Biochemist: How does an antibody grip a patch that mixes lysine, arginine and aspartate with aromatic rings and small residues? The target is a Pandoraea permease, possibly just one domain.

Target: MPLSPPDFIGILGAAFVVLAYFLNQTDRLSSGDWRFPAINLSGSALITVSLVYNPNPASLLIEIFWGAISLYGLQKTLRRASA

Starting Fv: VH: QVQLPESGPRLVKPSETLSLTCSVSGESITSSYSTFTWIRQHPGKGLEWIGNINTFEIPHYSPSLKTRLTISIDTSKNQFYLRLNSATAADTAVYYCARVGPYKDDDGNLYYVMDVWGQGTTVTVSS VL: DIVMTQSPLSLPVTPGEPASISCRSSQSLEDLDGESDLDWYLQKPGQSPQLLIYLASNRFSGVPDRFSGSGSGTYFTLKISRVEAEDVGVYYCMQTFHLPRTFGQGTKVEIK

The predicted pose of the binder on its target:
């Protein structure tokens, strides 16, 4: 029953992903804004840290795809915005 | 309505440093993520991208100018700068500053576009 | 560096007639989503460049409907359906796919 530090890290990561999705769906954060994939990637990274201590095959699979999609989205949005 | 006036000396002697300032008016440069760009145009020629700097003060330089070029930003003055060391006659051009910033279309999609250009300033490198 | 090649370099036109400018890149500018990192600019005589088209086909705010962009991959076209006198100037394509950003040579459109 007690939550460990990795559990809190994973919950924080999940909160980031949910927040990014909520802001996107309410038109407050566009998917073309670099911050949308950045928040998702940060959330995915935090969930992955939690999964190191408490591995789960389904969650690991989701994080591989979500992390890859978020990294691609970040690179895509910044490519035009940056040099 | 953002404007990007360029300023600096119009005449530079060979081997001296070409220094230009781009002032950002109508908007704080920290209000959103943007990239501020220097582009030059030699007499009778086309446009050449020479470098930029983003809101986080990370610069990028054209490989042909990289060894002589410094681009910096002062967020408190709302300005960004170009310094090109060891100027030669080949650096004679019109210098433009431009902004790559966020743009929302009618459907709410966000893109980054080079939407604002300065008026340009002519710099001549001559004895 | 990605080399951008425009054709033609000079385009005399009669007002009211269509005009077409092509731009070719030395490598594909297309991402996984099918968007191409290619913008079009117009520099009118004595003026700074102004954005016309972004991402190959999207018209920037305030740009008249007679301007359209198309193409993907390595070949892009800017079309003016009916050229007007205020459309004279030099048109440039620019890629934003890689550093350094590179422009085409420019296409000078003028009234004949």
């Amino acid at each position: 029953m007690p939550l460990s530090p990795p559990d809190f890290i994973g919950i924080l990561g999940a909160a980031f992903v949910v927040l990014a999705y909520f802001l996107n769906q309410t038109d407050r954060l566009s998917s073309g804004d670099w911050r949308f994939p950045a928040i998702n990637l940060s959330g995915s990274a935090l969930i992955t840290v939690s999964l190191v201590y408490n591995p789960n095959p389904a969650s690991l699979l989701i994080e591989i795809f979500w992390g890859a999609i978020s990294l691609y989205g970040l690179q895509k949005t910044l490519r035009r915005a940056s040099a | 309505q953002v404007q990007l006036p360029e300023s600096g000396p119009r005449l530079v002697k060979p081997s001296e440093t070409l220094s230009l300032t781009c002032s950002v008016s109508g908007e704080s440069i920290t209000s959103s993520y943007s990239t501020f760009t220097w582009i030059r145009q030699h007499p009778g020629k086309g446009l050449e991208w020479i470098g930029n700097i983003n809101t986080f003060e990370i610069p990028h330089y054209s490989p042909s100018l990289k060894t002589r070029l410094t681009i910096s930003i002062d967020t408190s003055k709302n300005q960004f700068y170009l310094r090109l060391n060891s100027a030669t006659a080949a650096d004679t051009a019109v210098y433009y500053c431009a902004r790559v910033g966020p743009y929302k279309d009618d459907d709410g999609n966000l893109y980054y576009v080079m939407d604002v250009w300065g008026q340009g300033t002519t710099v001549t490198v001559s004895s | 560096d990605i080399v951008m090649t425009q054709s033609p370099l000079s385009l005399p036109v009669t007002p009211g007639e269509p005009a077409s400018i092509s731009c070719r890149s030395s490598q594909s500018l297309e991402d996984l989503d099918g968007e191409s990192d290619l913008d079009w600019y117009l520099q009118k005589p004595g003026q700074s460049p102004q954005l016309l088209i972004y991402l190959a086909s999207n018209r920037f705010s305030g740009v008249p409907d007679r301007f359209s962009g198309s193409g993907s991959g390595t070949y892009f076209t800017l079309k003016i359906s009916r050229v007007e006198a205020e459309d004279v100037g030099v048109y440039y394509c620019m890629q934003t796919f890689h550093l350094p950003r590179t422009f085409g040579q420019g296409t000078k459109v003028e009234i004949k």

Structural biologist: It has to accommodate both charged and nonpolar surfaces. All structures and binding effects here are computed, not measured. Numbering runs sequentially along each chain; H: and L: mark the antibody's heavy and light chains, and target residues have no prefix.

Biochemist: What does H:Tyr33Asp/L:Asp37Thr do?

Structural biologist: It scores far below the start. H:Tyr33 lay against Trp34, Leu78 and Ala81, and L:Asp37 formed a salt bridge with Arg79. The variant cannot be placed reliably, but putting charge on a nonpolar patch and removing it beside arginine could both cost.

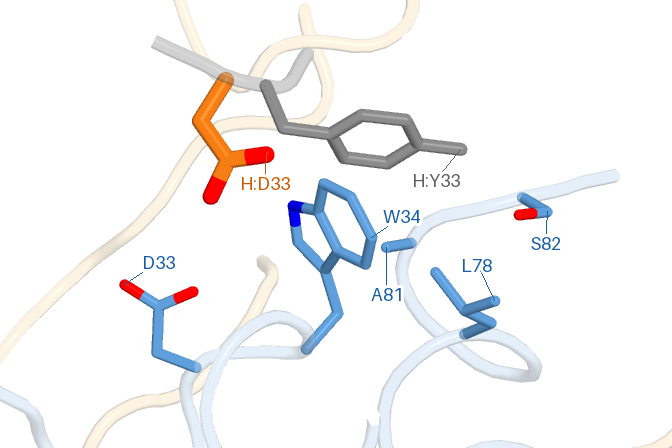
H:Tyr33Asp overlaid on the earlier pose near Trp34, Leu78 and Ala81, with the old side chain gray, the new orange and target residues blue. These views use one predicted model apiece and draw its polar contacts as dashes; the text goes by what most predictions agree on, which may be fewer bonds.

Biochemist: And H:Phe56Pro/L:Asp37Phe?

Structural biologist: The modelled interaction gets much weaker, with no dependable pose. Proline removes the aromatic ring touching Trp34, and phenylalanine offers Arg79 no countercharge. Either could be responsible.

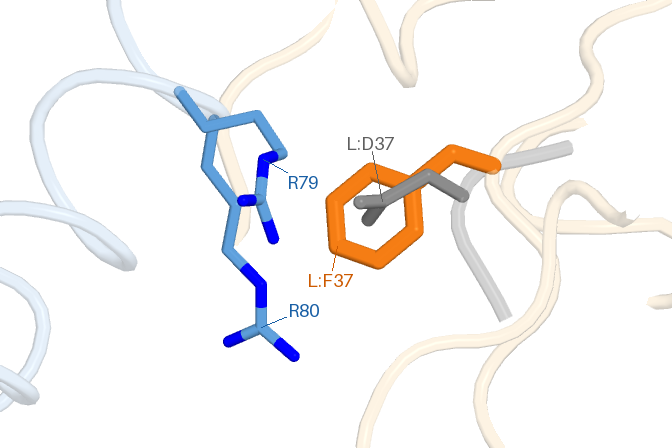
L:Asp37Phe beside Arg79 and Arg80.

Biochemist: What about H:Leu110Pro/L:Leu99Pro?

Structural biologist: It comes out far behind in the prediction, its placement uncertain. H:Leu110 touched Ser30, Gly32 and Asp33, its backbone hydrogen-bonding to Ser30; L:Leu99 had no consistent contact. Proline restricts the backbone and lacks an amide hydrogen, so it may distort either loop.

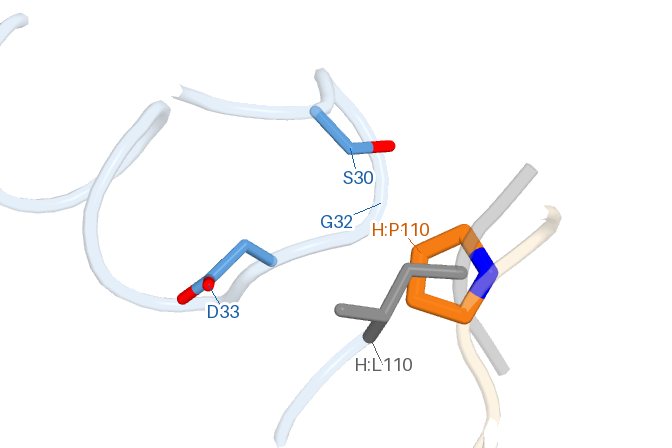
H:Leu110Pro with Ser30, Gly32 and Asp33.

Biochemist: How does H:Gly108Arg/L:Leu55Gln fare?

Structural biologist: It scores above the start and becomes the current lead. Glycine only grazed Ser30, whereas arginine reaches Asp27 and forms a salt bridge, a plausible source of the gain. L:Gln55 gives up most of leucine's contact with Arg80, which gains L:Asp33 as a partner. The L:Glu35 bridge to Lys76 disappears, as does the packing of H:Tyr33 against Leu78 and H:Tyr112 against Arg80.

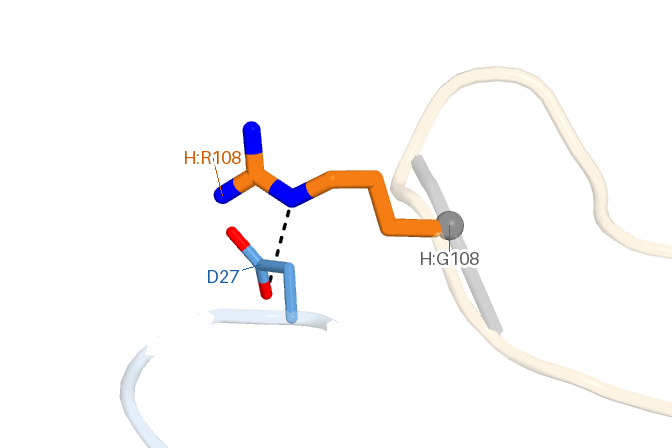
H:Gly108Arg beside Asp27.

Biochemist: On that background, H:Ser28Pro/H:His60Asn?

Structural biologist: The pair is expected to help, and both swaps are kept. Histidine only brushed Ser82, while asparagine's amide hydrogen-bonds to it. Neither residue at H:28 holds the target, though proline might stiffen the loop, so the credit cannot be divided.

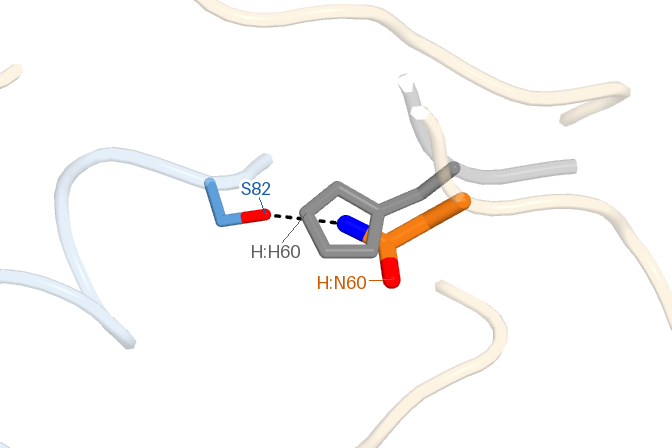
H:His60Asn next to Ser82.

Biochemist: What happens with H:Tyr112Glu/L:Asp37Asn?

Structural biologist: It scores far below the current lead and has no trustworthy pose. H:Tyr112 rested against Ala81 and hydrogen-bonded to the Trp34 backbone; glutamate lacks both its ring and its donor. L:Asp37 by now bridged Arg79 and Arg80, and asparagine keeps its shape without the charge.

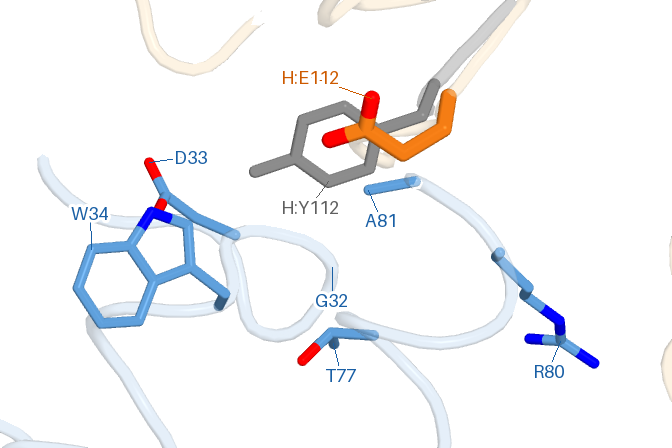
H:Tyr112Glu overlaid on the earlier pose near Trp34, Arg80 and Ala81.

Biochemist: And H:Asn109Phe/L:Asp33Asn?

Structural biologist: This is expected to hurt badly. L:Asp33 paired with Lys76 and Arg80, its backbone bonding to Tyr72, while H:Asn109 merely skimmed Ser30. With the new pose unresolved, lost charge is my guess, though phenylalanine's bulk could matter.

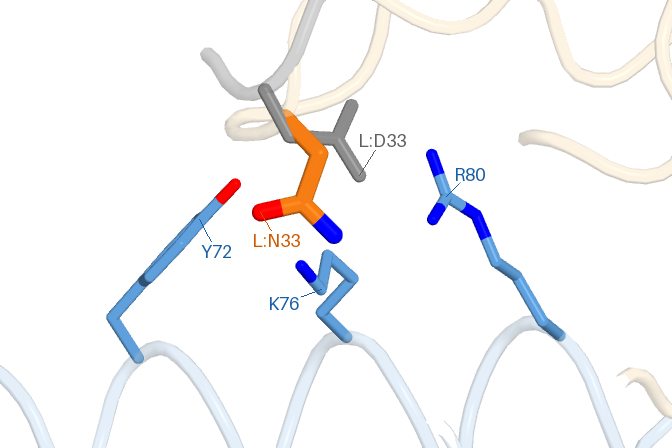
L:Asp33Asn overlaid on the earlier pose with Tyr72, Lys76 and Arg80.

Biochemist: What of H:Thr35Lys/H:Tyr112Glu?

Structural biologist: The modelled interaction weakens sharply, and no clear arrangement emerges. H:Thr35 hydrogen-bonded to the Ala81 backbone and touched Ser82, where a long lysine may not fit. The H:Tyr112 ring and hydroxyl are missing again too.

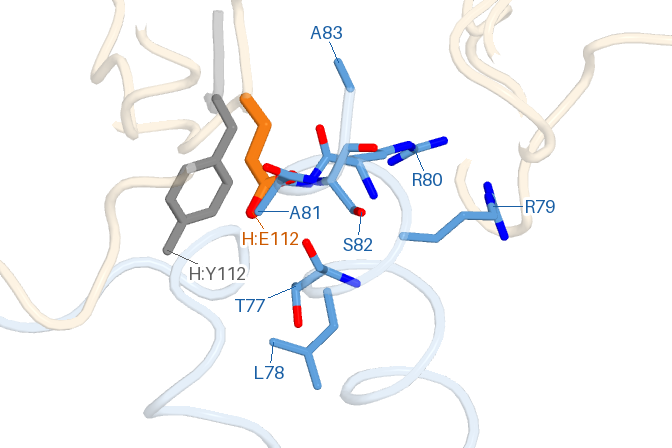
H:Tyr112Glu overlaid on the earlier pose beside Thr77 through Ala83.

Biochemist: How about H:Tyr33Val/L:Leu32Trp?

Structural biologist: It falls far behind in the prediction, without a credible pose. Valine may be too short to cover Trp34 and Ala81 as tyrosine did, and tryptophan too large for leucine's place against Tyr72.

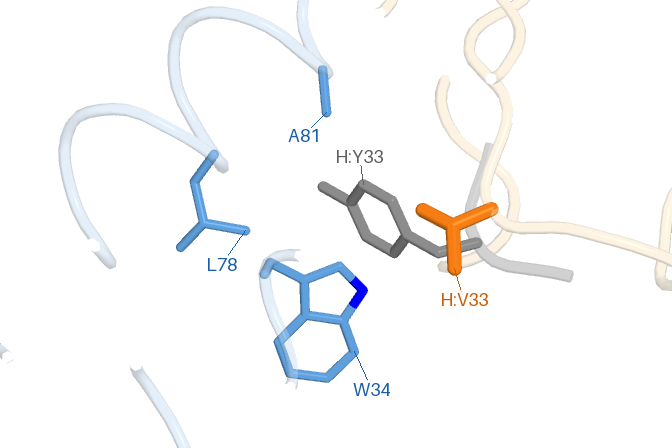
H:Tyr33Val with Trp34, Leu78 and Ala81.

Biochemist: What does H:Tyr112Phe/L:Gln55Glu give?

Structural biologist: It scores far below the current lead, with its position undetermined. Phenylalanine keeps the ring but drops the hydroxyl that bonded to the Trp34 backbone. L:Gln55 hardly reached Arg80, and glutamate there might repel nearby light-chain acids.

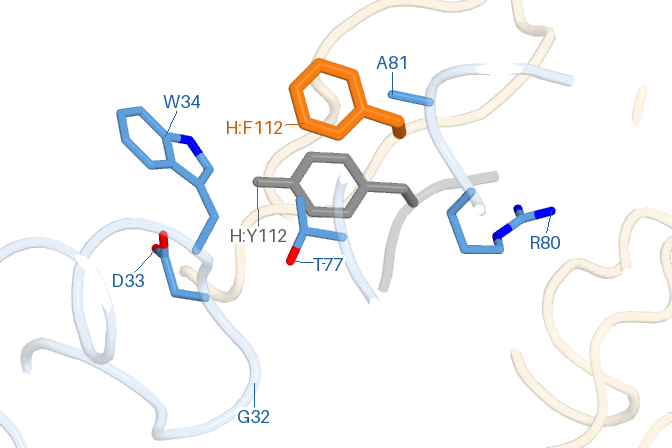
H:Tyr112Phe near Trp34, Arg80 and Ala81.

Biochemist: And H:Tyr112Phe/L:Arg101Asn?

Structural biologist: Again the modelled interaction is much weaker and the pose unreliable. L:Arg101 hydrogen-bonded to the backbones of Arg79 and Ser82 and touched Ala83, a span asparagine probably cannot cover. Losing the tyrosine hydroxyl is a recurring suspect, but never the only change.

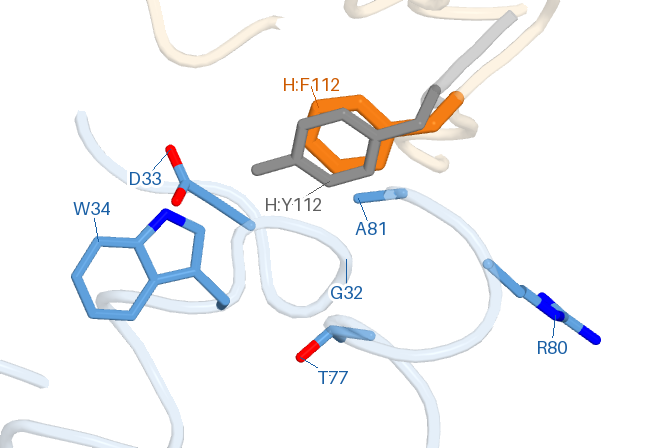
H:Tyr112Phe with Gly32, Asp33, Trp34 and Ala81.

Biochemist: Where does H:Leu110Asn/L:Thr96Glu land?

Structural biologist: Far behind in the prediction, with no settled placement. Asparagine could retain the backbone bond to Ser30, but offers less nonpolar surface where leucine met Asp33. Glutamate brings length and charge to threonine's spot against Ala83, possibly crowding it.

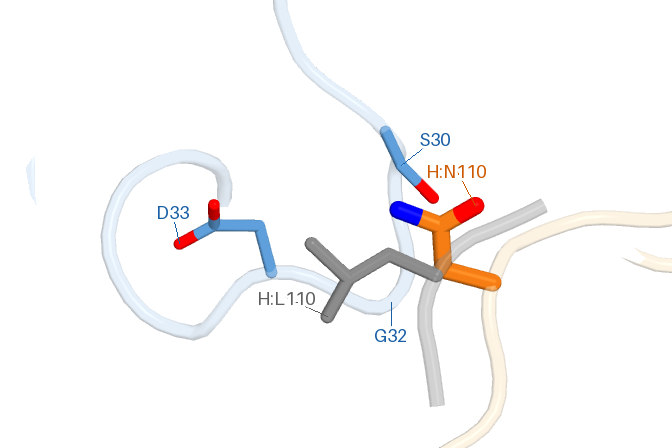
H:Leu110Asn beside Ser30, Gly32 and Asp33.

Biochemist: What about H:Thr37Asp/L:Leu32Met?

Structural biologist: The pair is expected to hurt greatly. H:Thr37 hydrogen-bonded to the Ala83 backbone, and aspartate cannot replace a hydroxyl donor. Methionine for leucine against Tyr72 looks milder, but without a reliable pose I cannot clear it.

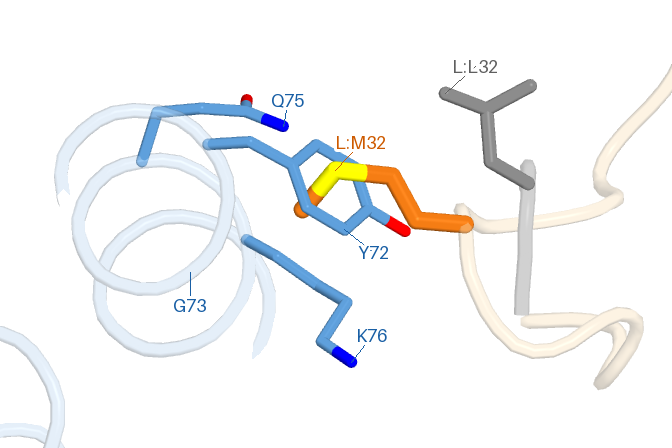
L:Leu32Met overlaid on the earlier pose near Tyr72 and Lys76.

Biochemist: And H:Tyr33Trp/H:Arg108Pro?

Structural biologist: It scores below the current lead. Tryptophan still covers Trp34 and Ala81, but proline only grazes Asp27 and Ser30, where arginine lay against Asp27. H:Trp49 gains a bond to the Ala83 backbone and H:Tyr112 touches Arg80, apparently without compensating. Losing arginine is the likelier cost, though that is an inference.

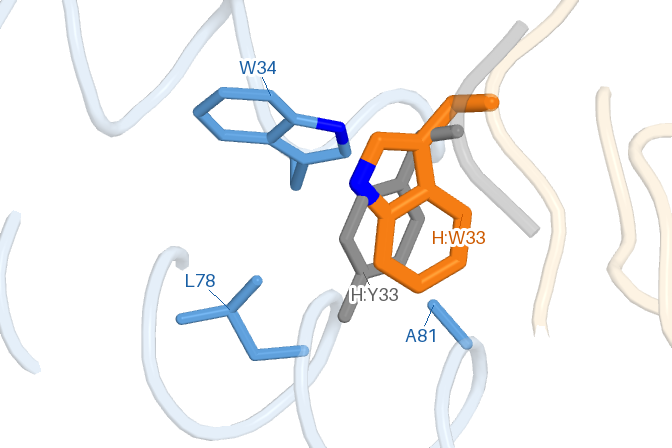
H:Tyr33Trp with Trp34, Leu78 and Ala81.

Biochemist: How does L:His98Tyr/L:Leu99Phe do?

Structural biologist: It comes out ahead in the prediction and becomes the current lead. Local contacts don't explain why: L:98 makes no consistent contact before or after, and L:99 still only brushes Ser82. L:Asp31 gains a salt bridge to Arg80, so the rings may act indirectly on neighbouring loops.

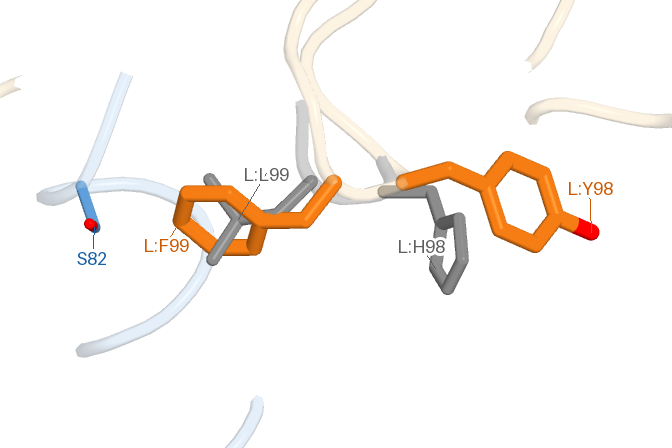
L:His98Tyr and L:Leu99Phe near Ser82.

Biochemist: And H:Ser31Ala/H:Asp106Glu?

Structural biologist: It scores about level with the current lead, which stays. Both swaps are conservative, and neither position engages the target consistently before or after.

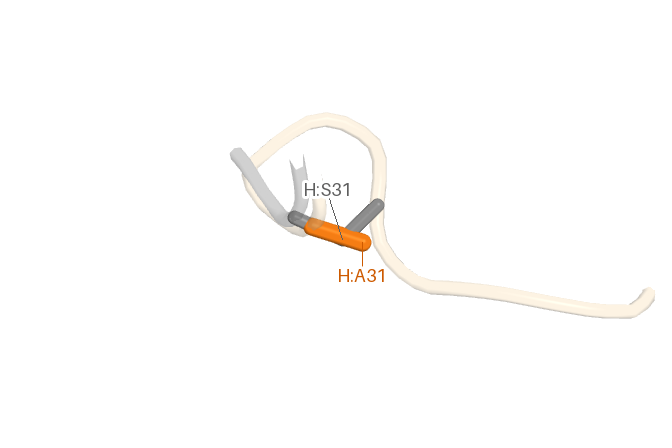
Close-up of H:Ser31Ala, with no target residue near enough to draw.

Biochemist: Which design is best overall?

Structural biologist: The one carrying H:Ser28Pro/H:His60Asn/H:Gly108Arg/L:Leu55Gln/L:His98Tyr/L:Leu99Phe. It scores far above the start, with a moderately confident predicted interface, although the H:Asn60 bond to Ser82 is no longer among its main contacts.

Final Fv: VH: QVQLPESGPRLVKPSETLSLTCSVSGEPITSSYSTFTWIRQHPGKGLEWIGNINTFEIPNYSPSLKTRLTISIDTSKNQFYLRLNSATAADTAVYYCARVGPYKDDDRNLYYVMDVWGQGTTVTVSS VL: DIVMTQSPLSLPVTPGEPASISCRSSQSLEDLDGESDLDWYLQKPGQSPQLLIYQASNRFSGVPDRFSGSGSGTYFTLKISRVEAEDVGVYYCMQTFYFPRTFGQGTKVEIK

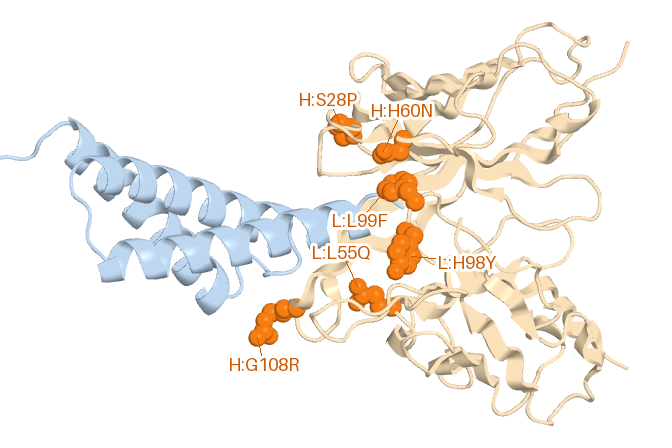
The final complex, with the target pale blue, the antibody pale orange and side chains that differ from the start as orange spheres.

Biochemist: So what does this target want from a binder?

Structural biologist: The predictions favor aspartates at L:31, L:33 and L:37 facing Lys76, Arg79 and Arg80, and arginine at H:108 opposite Asp27. They favor aromatic rings at H:33 and H:56 against Trp34, tyrosine at H:112 to bond with its backbone, and leucines at L:32 and H:110 against Tyr72 and Asp33. The tail from Arg79 to Ala83 is held largely through its backbone by H:Thr35, H:Thr37, H:Asn52 and L:Arg101, with nonpolar contacts around its alanines.

Since every swap came paired, individual preferences remain inferences. Still, the predictions argue against neutralizing those aspartates, removing the aromatic rings or the H:Tyr112 hydroxyl, putting proline at contact positions, or replacing the threonines around the tail with charged residues. The predicted gains came from editing the periphery while keeping this core.